N-formylglutamate amidohydrolase from a Chloroflexota bacterium poses a problem of mixed chemistry. The site addressed here combines arginine-rich loops, glycines whose backbone is open to contact, aromatic side chains and a nonpolar patch of proline and alanine. A binder has to pay for displacing water from the charged and polar groups while fitting the surfaces between them.

The target sequence is: MRVTGNAESSLVFTAPHSVRALRATEEWRADYGTGGLAECLAEAMGGLAVTAWGRQTGNANRDLEAGPFKVELERRLRPGTLVVDLHGMRDEWGPDLIIGLGPSSDDRSRKLAAALRACGLAVALGPPFDACHPGTITAFVQRSGGCALQIEVASRRRRPRTVPEPAAELGAALLKALR

The starting design, a helical minibinder of 75 residues, is: MSLEEIVKELDKIFGKLKDKSDEEIIEYIEKNYDDEFVDYAEVYIELGFKELAGEFSLEEVVEEFKEYKEFLRNN

A model of the two together, with the target as the first chain:
Amino acid sequence: MRVTGNAESSLVFTAPHSVRALRATEEWRADYGTGGLAECLAEAMGGLAVTAWGRQTGNANRDLEAGPFKVELERRLRPGTLVVDLHGMRDEWGPDLIIGLGPSSDDRSRKLAAALRACGLAVALGPPFDACHPGTITAFVQRSGGCALQIEVASRRRRPRTVPEPAAELGAALLKALR
Amino acid sequence: MSLEEIVKELDKIFGKLKDKSDEEIIEYIEKNYDDEFVDYAEVYIELGFKELAGEFSLEEVVEEFKEYKEFLRNN
Repeated sequence: MRVTGNAESSLVFTAPHSVRALRATEEWRADYGTGGLAECLAEAMGGLAVTAWGRQTGNANRDLEAGPFKVELERRLRPGTLVVDLHGMRDEWGPDLIIGLGPSSDDRSRKLAAALRACGLAVALGPPFDACHPGTITAFVQRSGGCALQIEVASRRRRPRTVPEPAAELGAALLKALR
Repeated sequence: MSLEEIVKELDKIFGKLKDKSDEEIIEYIEKNYDDEFVDYAEVYIELGFKELAGEFSLEEVVEEFKEYKEFLRNN
């Protein structure tokens, strides 16, 4: 797990699947690019990034018990904290972004969702990927007194090494919506 | 392989395979390189957004790889 940026910020970007993980019976592929995206957004916004780093065990976006990722995140929650949880999805889902509002959304997360839908990318609300499962980062933050939403990013938008223009458009759209 | 040589090899691989998905590129790397190189390839992918923002030189990529290597050794 890696923590970068402003430790005092009330704006936190998370990427719990930024590197590959071991589950009990198999390896799982990473949500490629989500960790770097979280860190770039944190840098640009004066926020904090909490990303998977090194090999992971378990799944911080499914496991009900708070593992090290959720424990670290909970230590940093304060009144007014917004957590933006970044994940990757396959292009076959259709949209550029699918937003999960979680079980207990508030005005701040809904305003951000509306701003994202106005940014010129193809954006949908969940389901699928509504972040309502209690093991999600979004649900965990919401029941811990914070504000959160989940963003699933299509693979076509997360390839800055090989296809930079769609990735740059994603970065610009996210920054515009957050500012 | 030095960290600089790893970065140059990754530049070559991603340049050659630019028409493939990142998943397909990592599958290629898994077949042809050891697990340590695969770990560097995943960090290399993550650094792509920082490089796109115009923030990274070769020296900065090498420093990120040094930090990752230190992290793995201590964790």

All structures and changes in binding described here come from computation, and none from measurement. Each step makes its replacements in the working design, the best binder so far, and is judged against it.

## Step 1: positions 23 and 30

The pair p.Glu23Met + p.Glu30Asp is predicted to be tolerated. In the binder's second helix, Met23 lies against target Arg29 and Tyr32 much as glutamate does. The shorter Asp30 gives up salt bridges to target Arg20 and Arg29, which may be too exposed to matter much here. The starting design remains the working design.

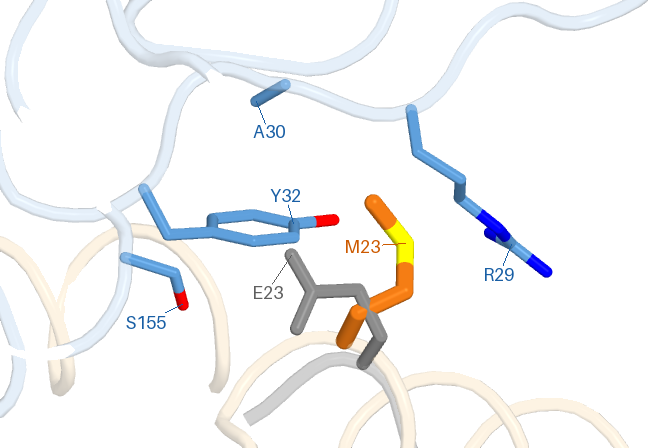
The p.Glu23Met replacement near target Arg29 and Tyr32, with the old side chain gray, the new one orange and target residues blue. In every panel, a dashed line is a polar contact in that particular model; the text follows the consensus of the predictions, so the two can differ.

## Step 2: positions 22 and 52

With p.Asp22Met + p.Leu52Tyr, the design is predicted to bind worse. Leu52, in the third helix, fits against target Pro160, Pro164, Ala167 and Ala168, whereas tyrosine reaches only Ala168, perhaps because a rigid ring cannot follow this nonpolar surface. Met22 also forfeits a salt bridge to target Arg159. Neither replacement is kept.

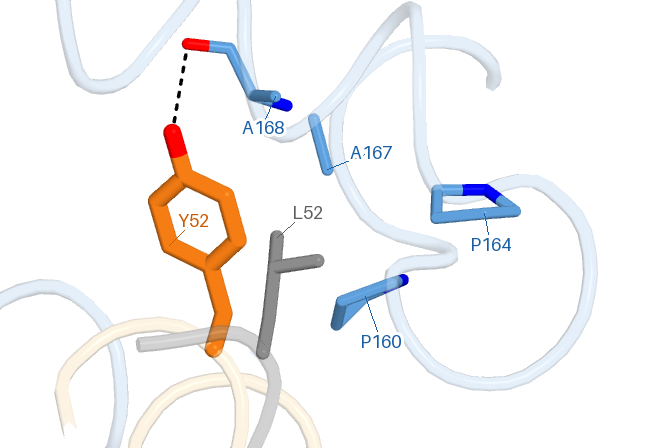
The p.Leu52Tyr replacement beside target Pro160, Pro164, Ala167 and Ala168.

## Step 3: positions 44 and 46

Introducing p.Tyr44Ser + p.Glu46Asn leaves predicted binding about the same. Both positions lie in the third helix. Glu46 hydrogen-bonds to the backbone of target Gly33, Gly35 and Gly36, and asparagine does similar work at Ser18, Gly35 and Gly36. Ser44, like tyrosine, stays in touch with target Arg161. The working design is unchanged.

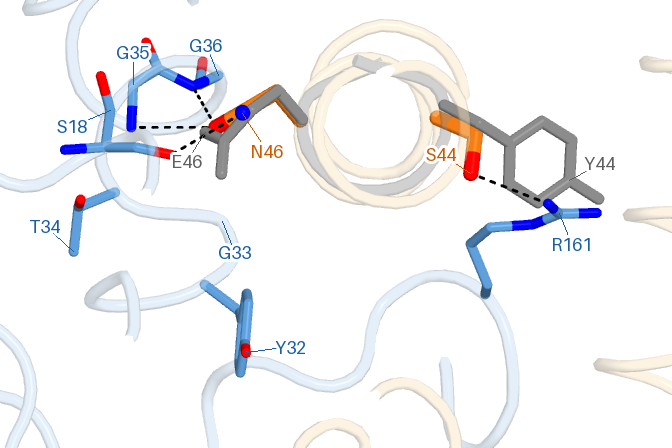
The p.Tyr44Ser and p.Glu46Asn replacements with target Arg161, Ser18 and Gly33 to Gly36.

## Step 4: positions 21 and 46

The combination p.Ser21Thr + p.Glu46Ser is predicted to boost binding greatly. Loop position 21 only grazes target Arg159 with either residue. Ser46 retains just the hydrogen bond to the backbone of target Gly36, while binder Phe14 gains contact with target Arg161 and binder Asp39 pairs with target Arg55. A small, neutral side chain may let the helix settle without burying a charge, although the replacements are not tested apart. Both enter the working design.

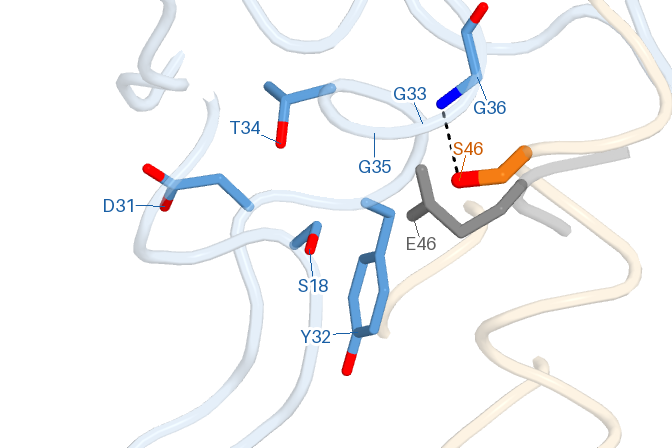
The p.Glu46Ser replacement beside target Gly33 to Gly36.

## Step 5: positions 35 and 68

Together, p.Asp35Glu + p.Tyr68Phe are predicted to diminish binding. In the fourth helix, Phe68 still rests on target Trp53 and Gly54, but lacks the hydroxyl that bonds to the Gly54 backbone. Glu35, in the third helix, keeps a salt bridge to target Arg55 and loses the one to Arg20. Either loss could contribute, and the pair is set aside.

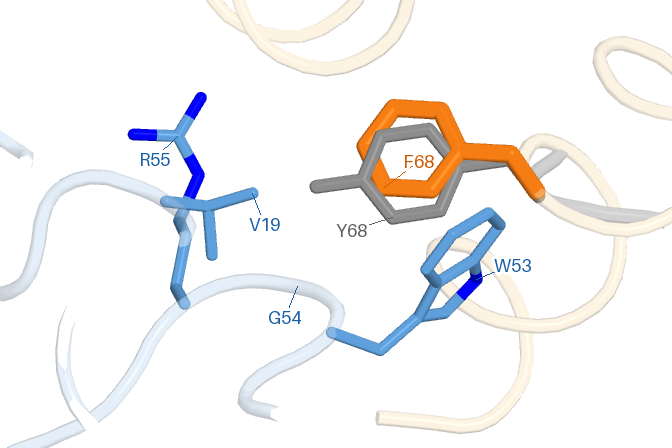
The p.Tyr68Phe replacement beside target Trp53 and Gly54.

## Step 6: positions 39 and 50

A design carrying p.Asp39Gly + p.Lys50Glu is predicted to bind much worse. Glycine removes the third helix's carboxylate that pairs with target Arg20 and Arg55, and it may loosen the helix too. Binder Lys50 forms a salt bridge with target Glu39, so glutamate there turns attraction into likely repulsion. Both are discarded.

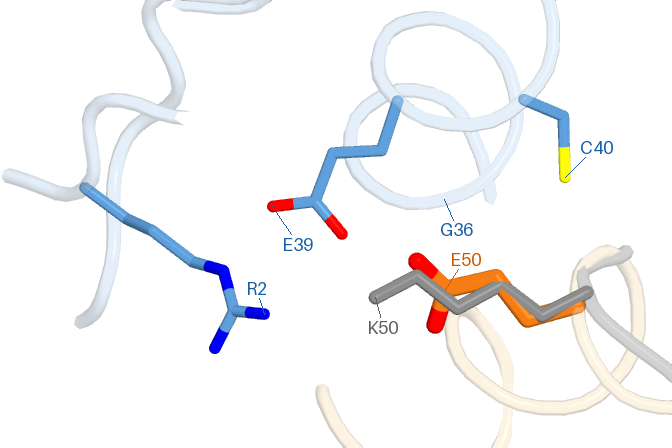
The p.Lys50Glu replacement near target Arg2, Glu39 and Cys40.

## Step 7: positions 39 and 50 again

The variant p.Asp39Glu + p.Lys50Glu is predicted to be strongly damaging. Here binder position 39 stays acidic and still pairs with target Arg55, though not Arg20. Binder Glu50 again faces target Glu39, making this shared charge reversal the likeliest cause in both steps. The working design keeps Asp39 and Lys50.

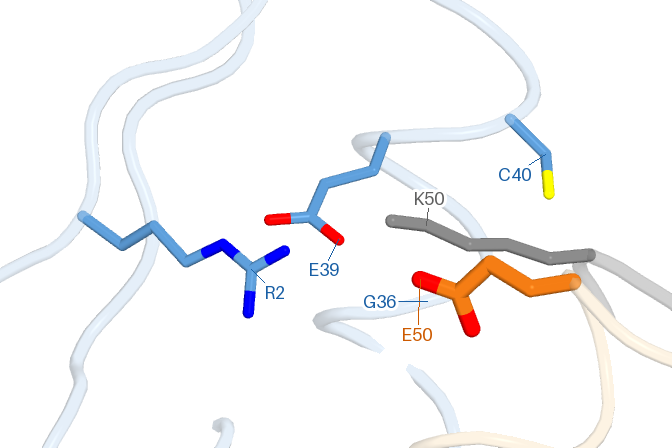
The p.Lys50Glu replacement with target Gly36, Glu39 and Cys40.

## Step 8: positions 45 and 51

Shortening side chains with p.Ile45Ala + p.Glu51Asp is predicted to diminish binding. In the third helix, Ala45 still touches target Tyr32 and Asp51 still pairs with target Arg161, so their partners do not explain the result. Alanine may simply cover less of the ring. The pair is not retained.

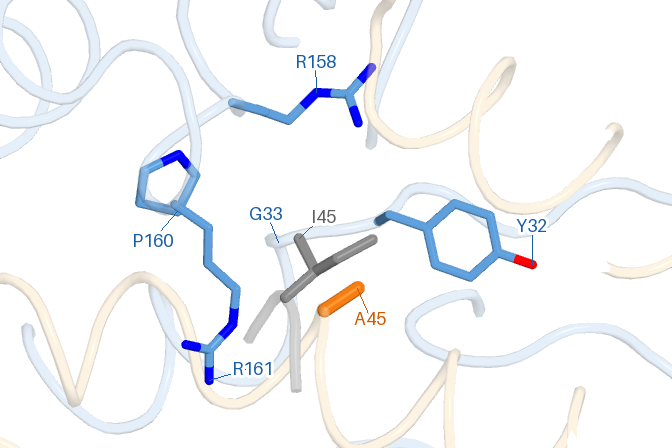
The p.Ile45Ala replacement beside target Tyr32.

## Step 9: positions 14 and 22

For p.Phe14His + p.Asp22Trp, the prediction is much worse binding. His14, in the first helix, exchanges nonpolar contact with target Thr162 for a hydrogen bond. Trp22 lies against target Tyr32 and Arg159, which aspartate only skims. The binder's bonds from Ser46 and Tyr68 to the target backbone disappear, suggesting that the added bulk may disturb the fit elsewhere. Neither change stays.

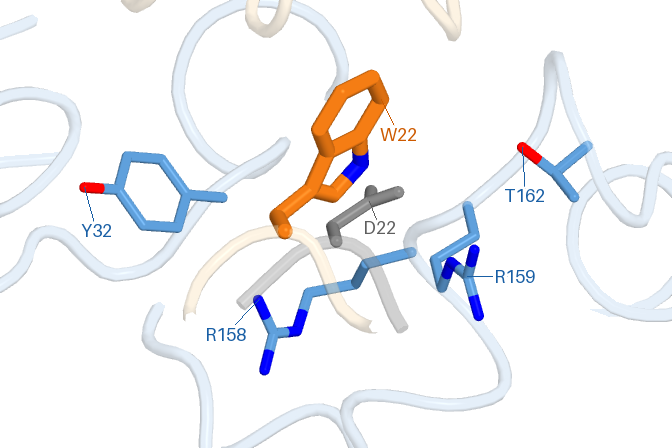
The p.Asp22Trp replacement among target Tyr32, Arg158, Arg159 and Thr162.

## Step 10: positions 35 and 71

The pair p.Asp35Glu + p.Phe71Tyr is predicted to be advantageous. In the fourth helix, Tyr71 preserves the ring's contact with target Trp53 and Gly54 and adds hydrogen bonds to the backbone of Met1 and Trp53. Glu35 again holds target Arg55 while losing the Arg20 salt bridge. The new hydroxyl is an attractive explanation, but glutamate may share the credit. Both join the working design.

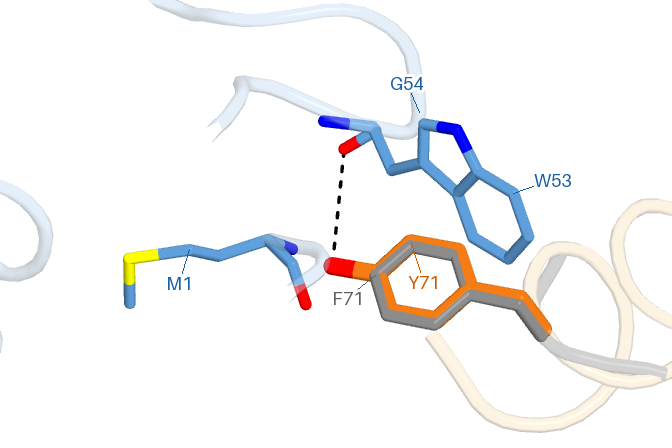
The p.Phe71Tyr replacement with target Met1, Trp53 and Gly54.

## Step 11: positions 23 and 71

Making p.Glu23Asp + p.Tyr71Trp is predicted to diminish binding sharply. Asp23 maintains contact with target Tyr32. Trp71 still covers target Trp53 and Gly54, but the tyrosine's backbone hydrogen bonds vanish, as does the bond from neighboring binder Tyr68. A larger ring seems a poor substitute for a well-placed hydroxyl. The working design stands.

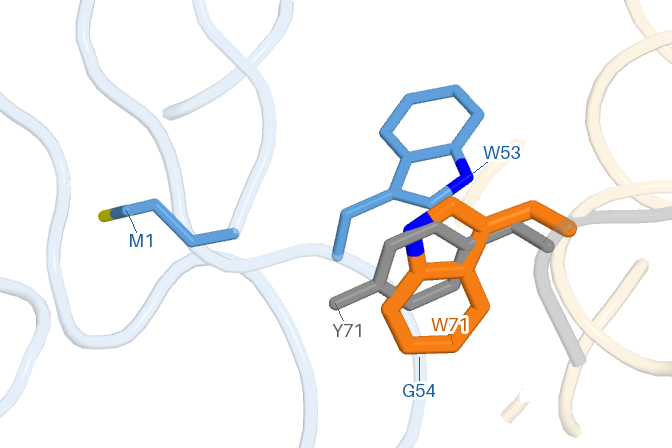
The p.Tyr71Trp replacement beside target Met1, Trp53 and Gly54.

## Step 12: positions 35 and 68 again

With p.Glu35Asp + p.Tyr68Phe, the design is predicted to bind far worse. Asp35 recovers the salt bridge to target Arg20, while Phe68 loses the hydrogen bond to target Gly54. Phe68 has now accompanied a predicted decline with either acid at binder position 35, which points to the value of the hydroxyl. Neither is adopted.

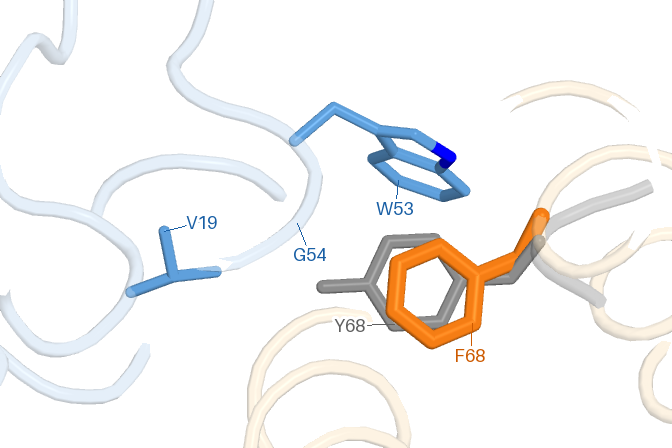
The p.Tyr68Phe replacement near target Val19, Trp53 and Gly54.

## Step 13: positions 18 and 71

The replacements p.Lys18Glu + p.Tyr71Ser are predicted to be highly damaging. Glu18, in a binder loop, stays on target Thr162 and gains a backbone hydrogen bond to Arg159. Ser71 offers a hydroxyl but scarcely reaches target Trp53 and Gly54, so the ring probably serves both as a contact surface and as a spacer. The pair is dropped.

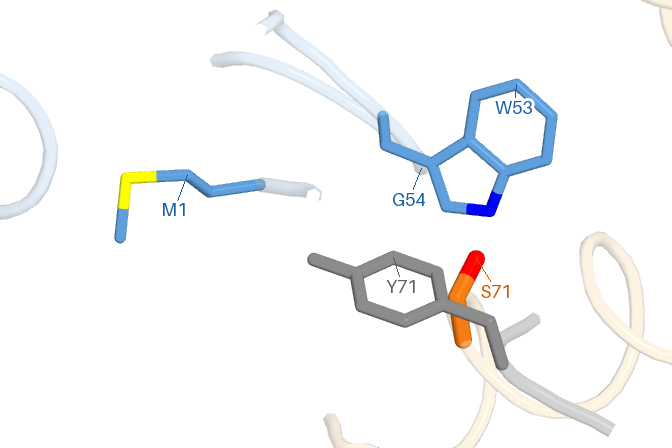
The p.Tyr71Ser replacement facing target Met1, Trp53 and Gly54.

## Step 14: positions 64 and 68

Combining p.Glu64Val + p.Tyr68His gives a design predicted to bind much worse. Val64 trades the fourth helix's salt bridge from this position to target Arg2 for contact with Trp53. His68 hydrogen-bonds to target Trp53 but no longer touches Gly54. The new contacts apparently fail to repay the old ones, and neither replacement is kept.

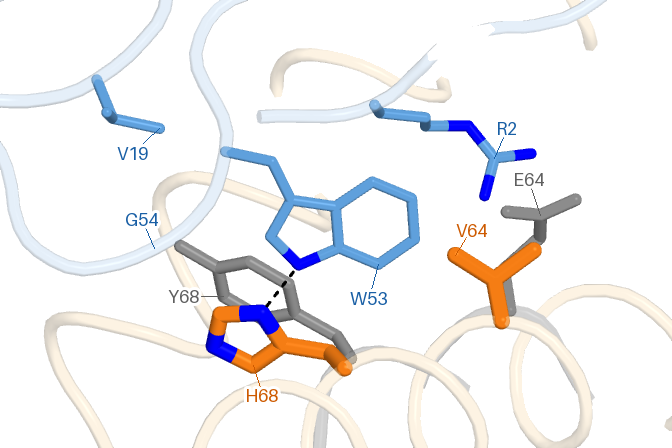
The p.Glu64Val and p.Tyr68His replacements with target Arg2, Trp53 and Gly54.

## Step 15: positions 30 and 42

The pair p.Glu30Gln + p.Glu42Tyr is predicted to diminish binding greatly. Neutral Gln30 loses the salt bridge to target Arg29. In the third helix, Tyr42 spreads over target Arg20, Ala30 and Tyr32 but lacks glutamate's hydrogen bond to the Arg20 backbone. Because Asp30 is tolerated in step 1, position 42 is the stronger suspect, though removing both charges may also matter. Both glutamates remain.

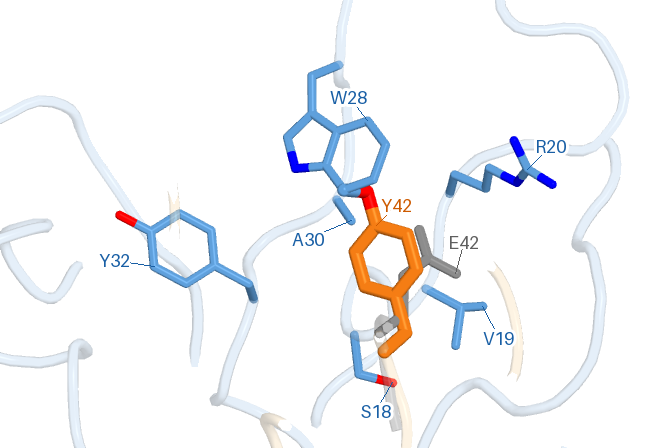
The p.Glu42Tyr replacement among target Val19, Arg20, Ala30 and Tyr32.

## Step 16: positions 27 and 49

A large loss of binding is predicted for p.Glu27Trp + p.Phe49Leu. In the second helix, Trp27 abandons the salt bridge to target Arg29 and finds no lasting partner. Leu49 keeps part of the phenylalanine's nonpolar seat but misses target Gly36 and Ala167. The binder also shifts on the target, consistent with the ring acting as an anchor. The working design is unaltered.

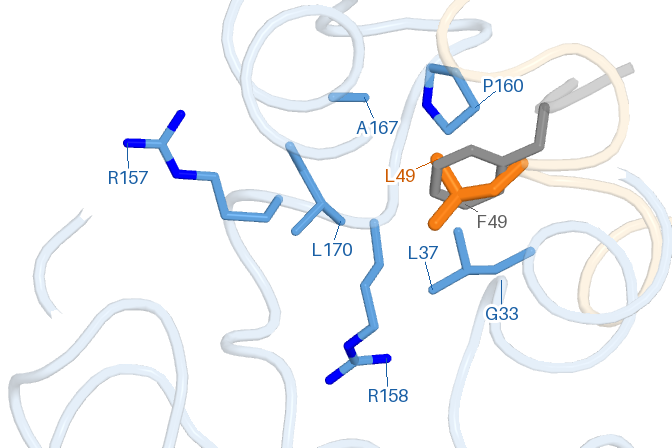
The p.Phe49Leu replacement among target Gly33, Leu37, Arg158, Pro160 and Ala167.

## Step 17: positions 35 and 53

Introducing p.Glu35Asp + p.Ala53Lys is predicted to be damaging. Asp35 regains the salt bridge to target Arg20, and Lys53 reaches from the third helix to target Cys40 and Glu43, which alanine does not. These added contacts leave the decline unexplained, although step 12 also includes the return to aspartate. Both are left out.

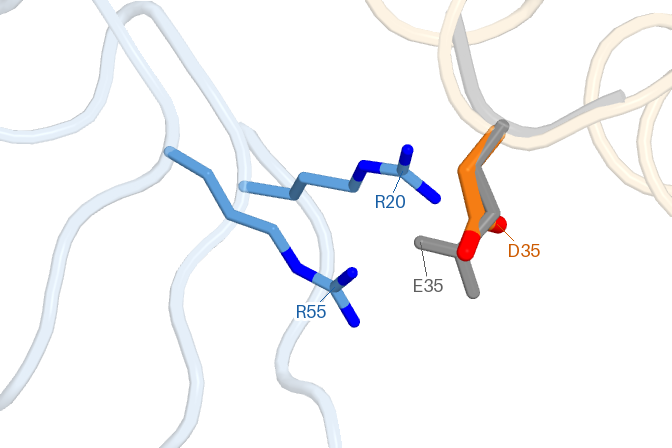
The p.Glu35Asp replacement beside target Arg20 and Arg55.

## Step 18: positions 30 and 46

The design with p.Glu30Pro + p.Ser46Ala is predicted to bind far worse. Pro30 loses the salt bridge to target Arg29 and may distort the second helix. Ala46 is small but cannot form serine's hydrogen bond to target Gly36. Either could be responsible, and neither is carried forward.

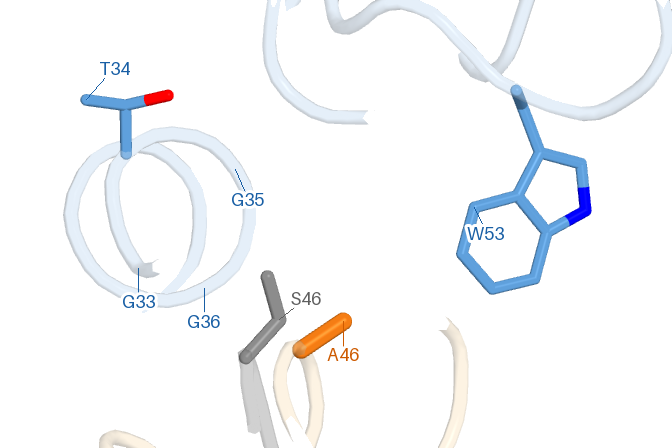
The p.Ser46Ala replacement near target Gly33 to Gly36 and Trp53.

## What the target asks of a binder

The best design is that of step 10. It carries p.Ser21Thr + p.Asp35Glu + p.Glu46Ser + p.Phe71Tyr and is predicted to bind far better than the starting design, with a confidently modelled interface.

Its sequence is: MSLEEIVKELDKIFGKLKDKTDEEIIEYIEKNYDEEFVDYAEVYISLGFKELAGEFSLEEVVEEFKEYKEYLRNN

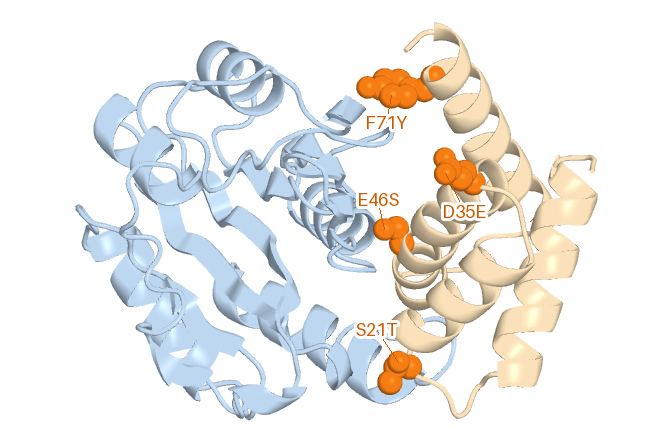
The final complex, with the target pale blue, the binder pale orange and side chains that differ from the start as orange spheres.

Since replacements come in pairs, preferences at single positions are inferences. In the binder's third helix, the predictions favor Phe49 and Leu52 on the nonpolar surface around target Pro160 and Ala167, Ile45 on target Tyr32, and a small hydrogen-bonding residue, Ser46, at target Gly36. In the fourth helix they favor tyrosines at 68 and 71, whose rings cover target Trp53 and Gly54 while their hydroxyls reach the backbone.

Around this core, the predictions favor acids at binder positions 35, 39 and 42 toward target Arg20 and Arg55, acids at 27 and 64 toward target Arg29 and Arg2, and Lys50 opposite target Glu39. They argue against reversing that lysine's charge, removing the tyrosine hydroxyls, and placing bulky rings at binder positions 22, 42 or 52.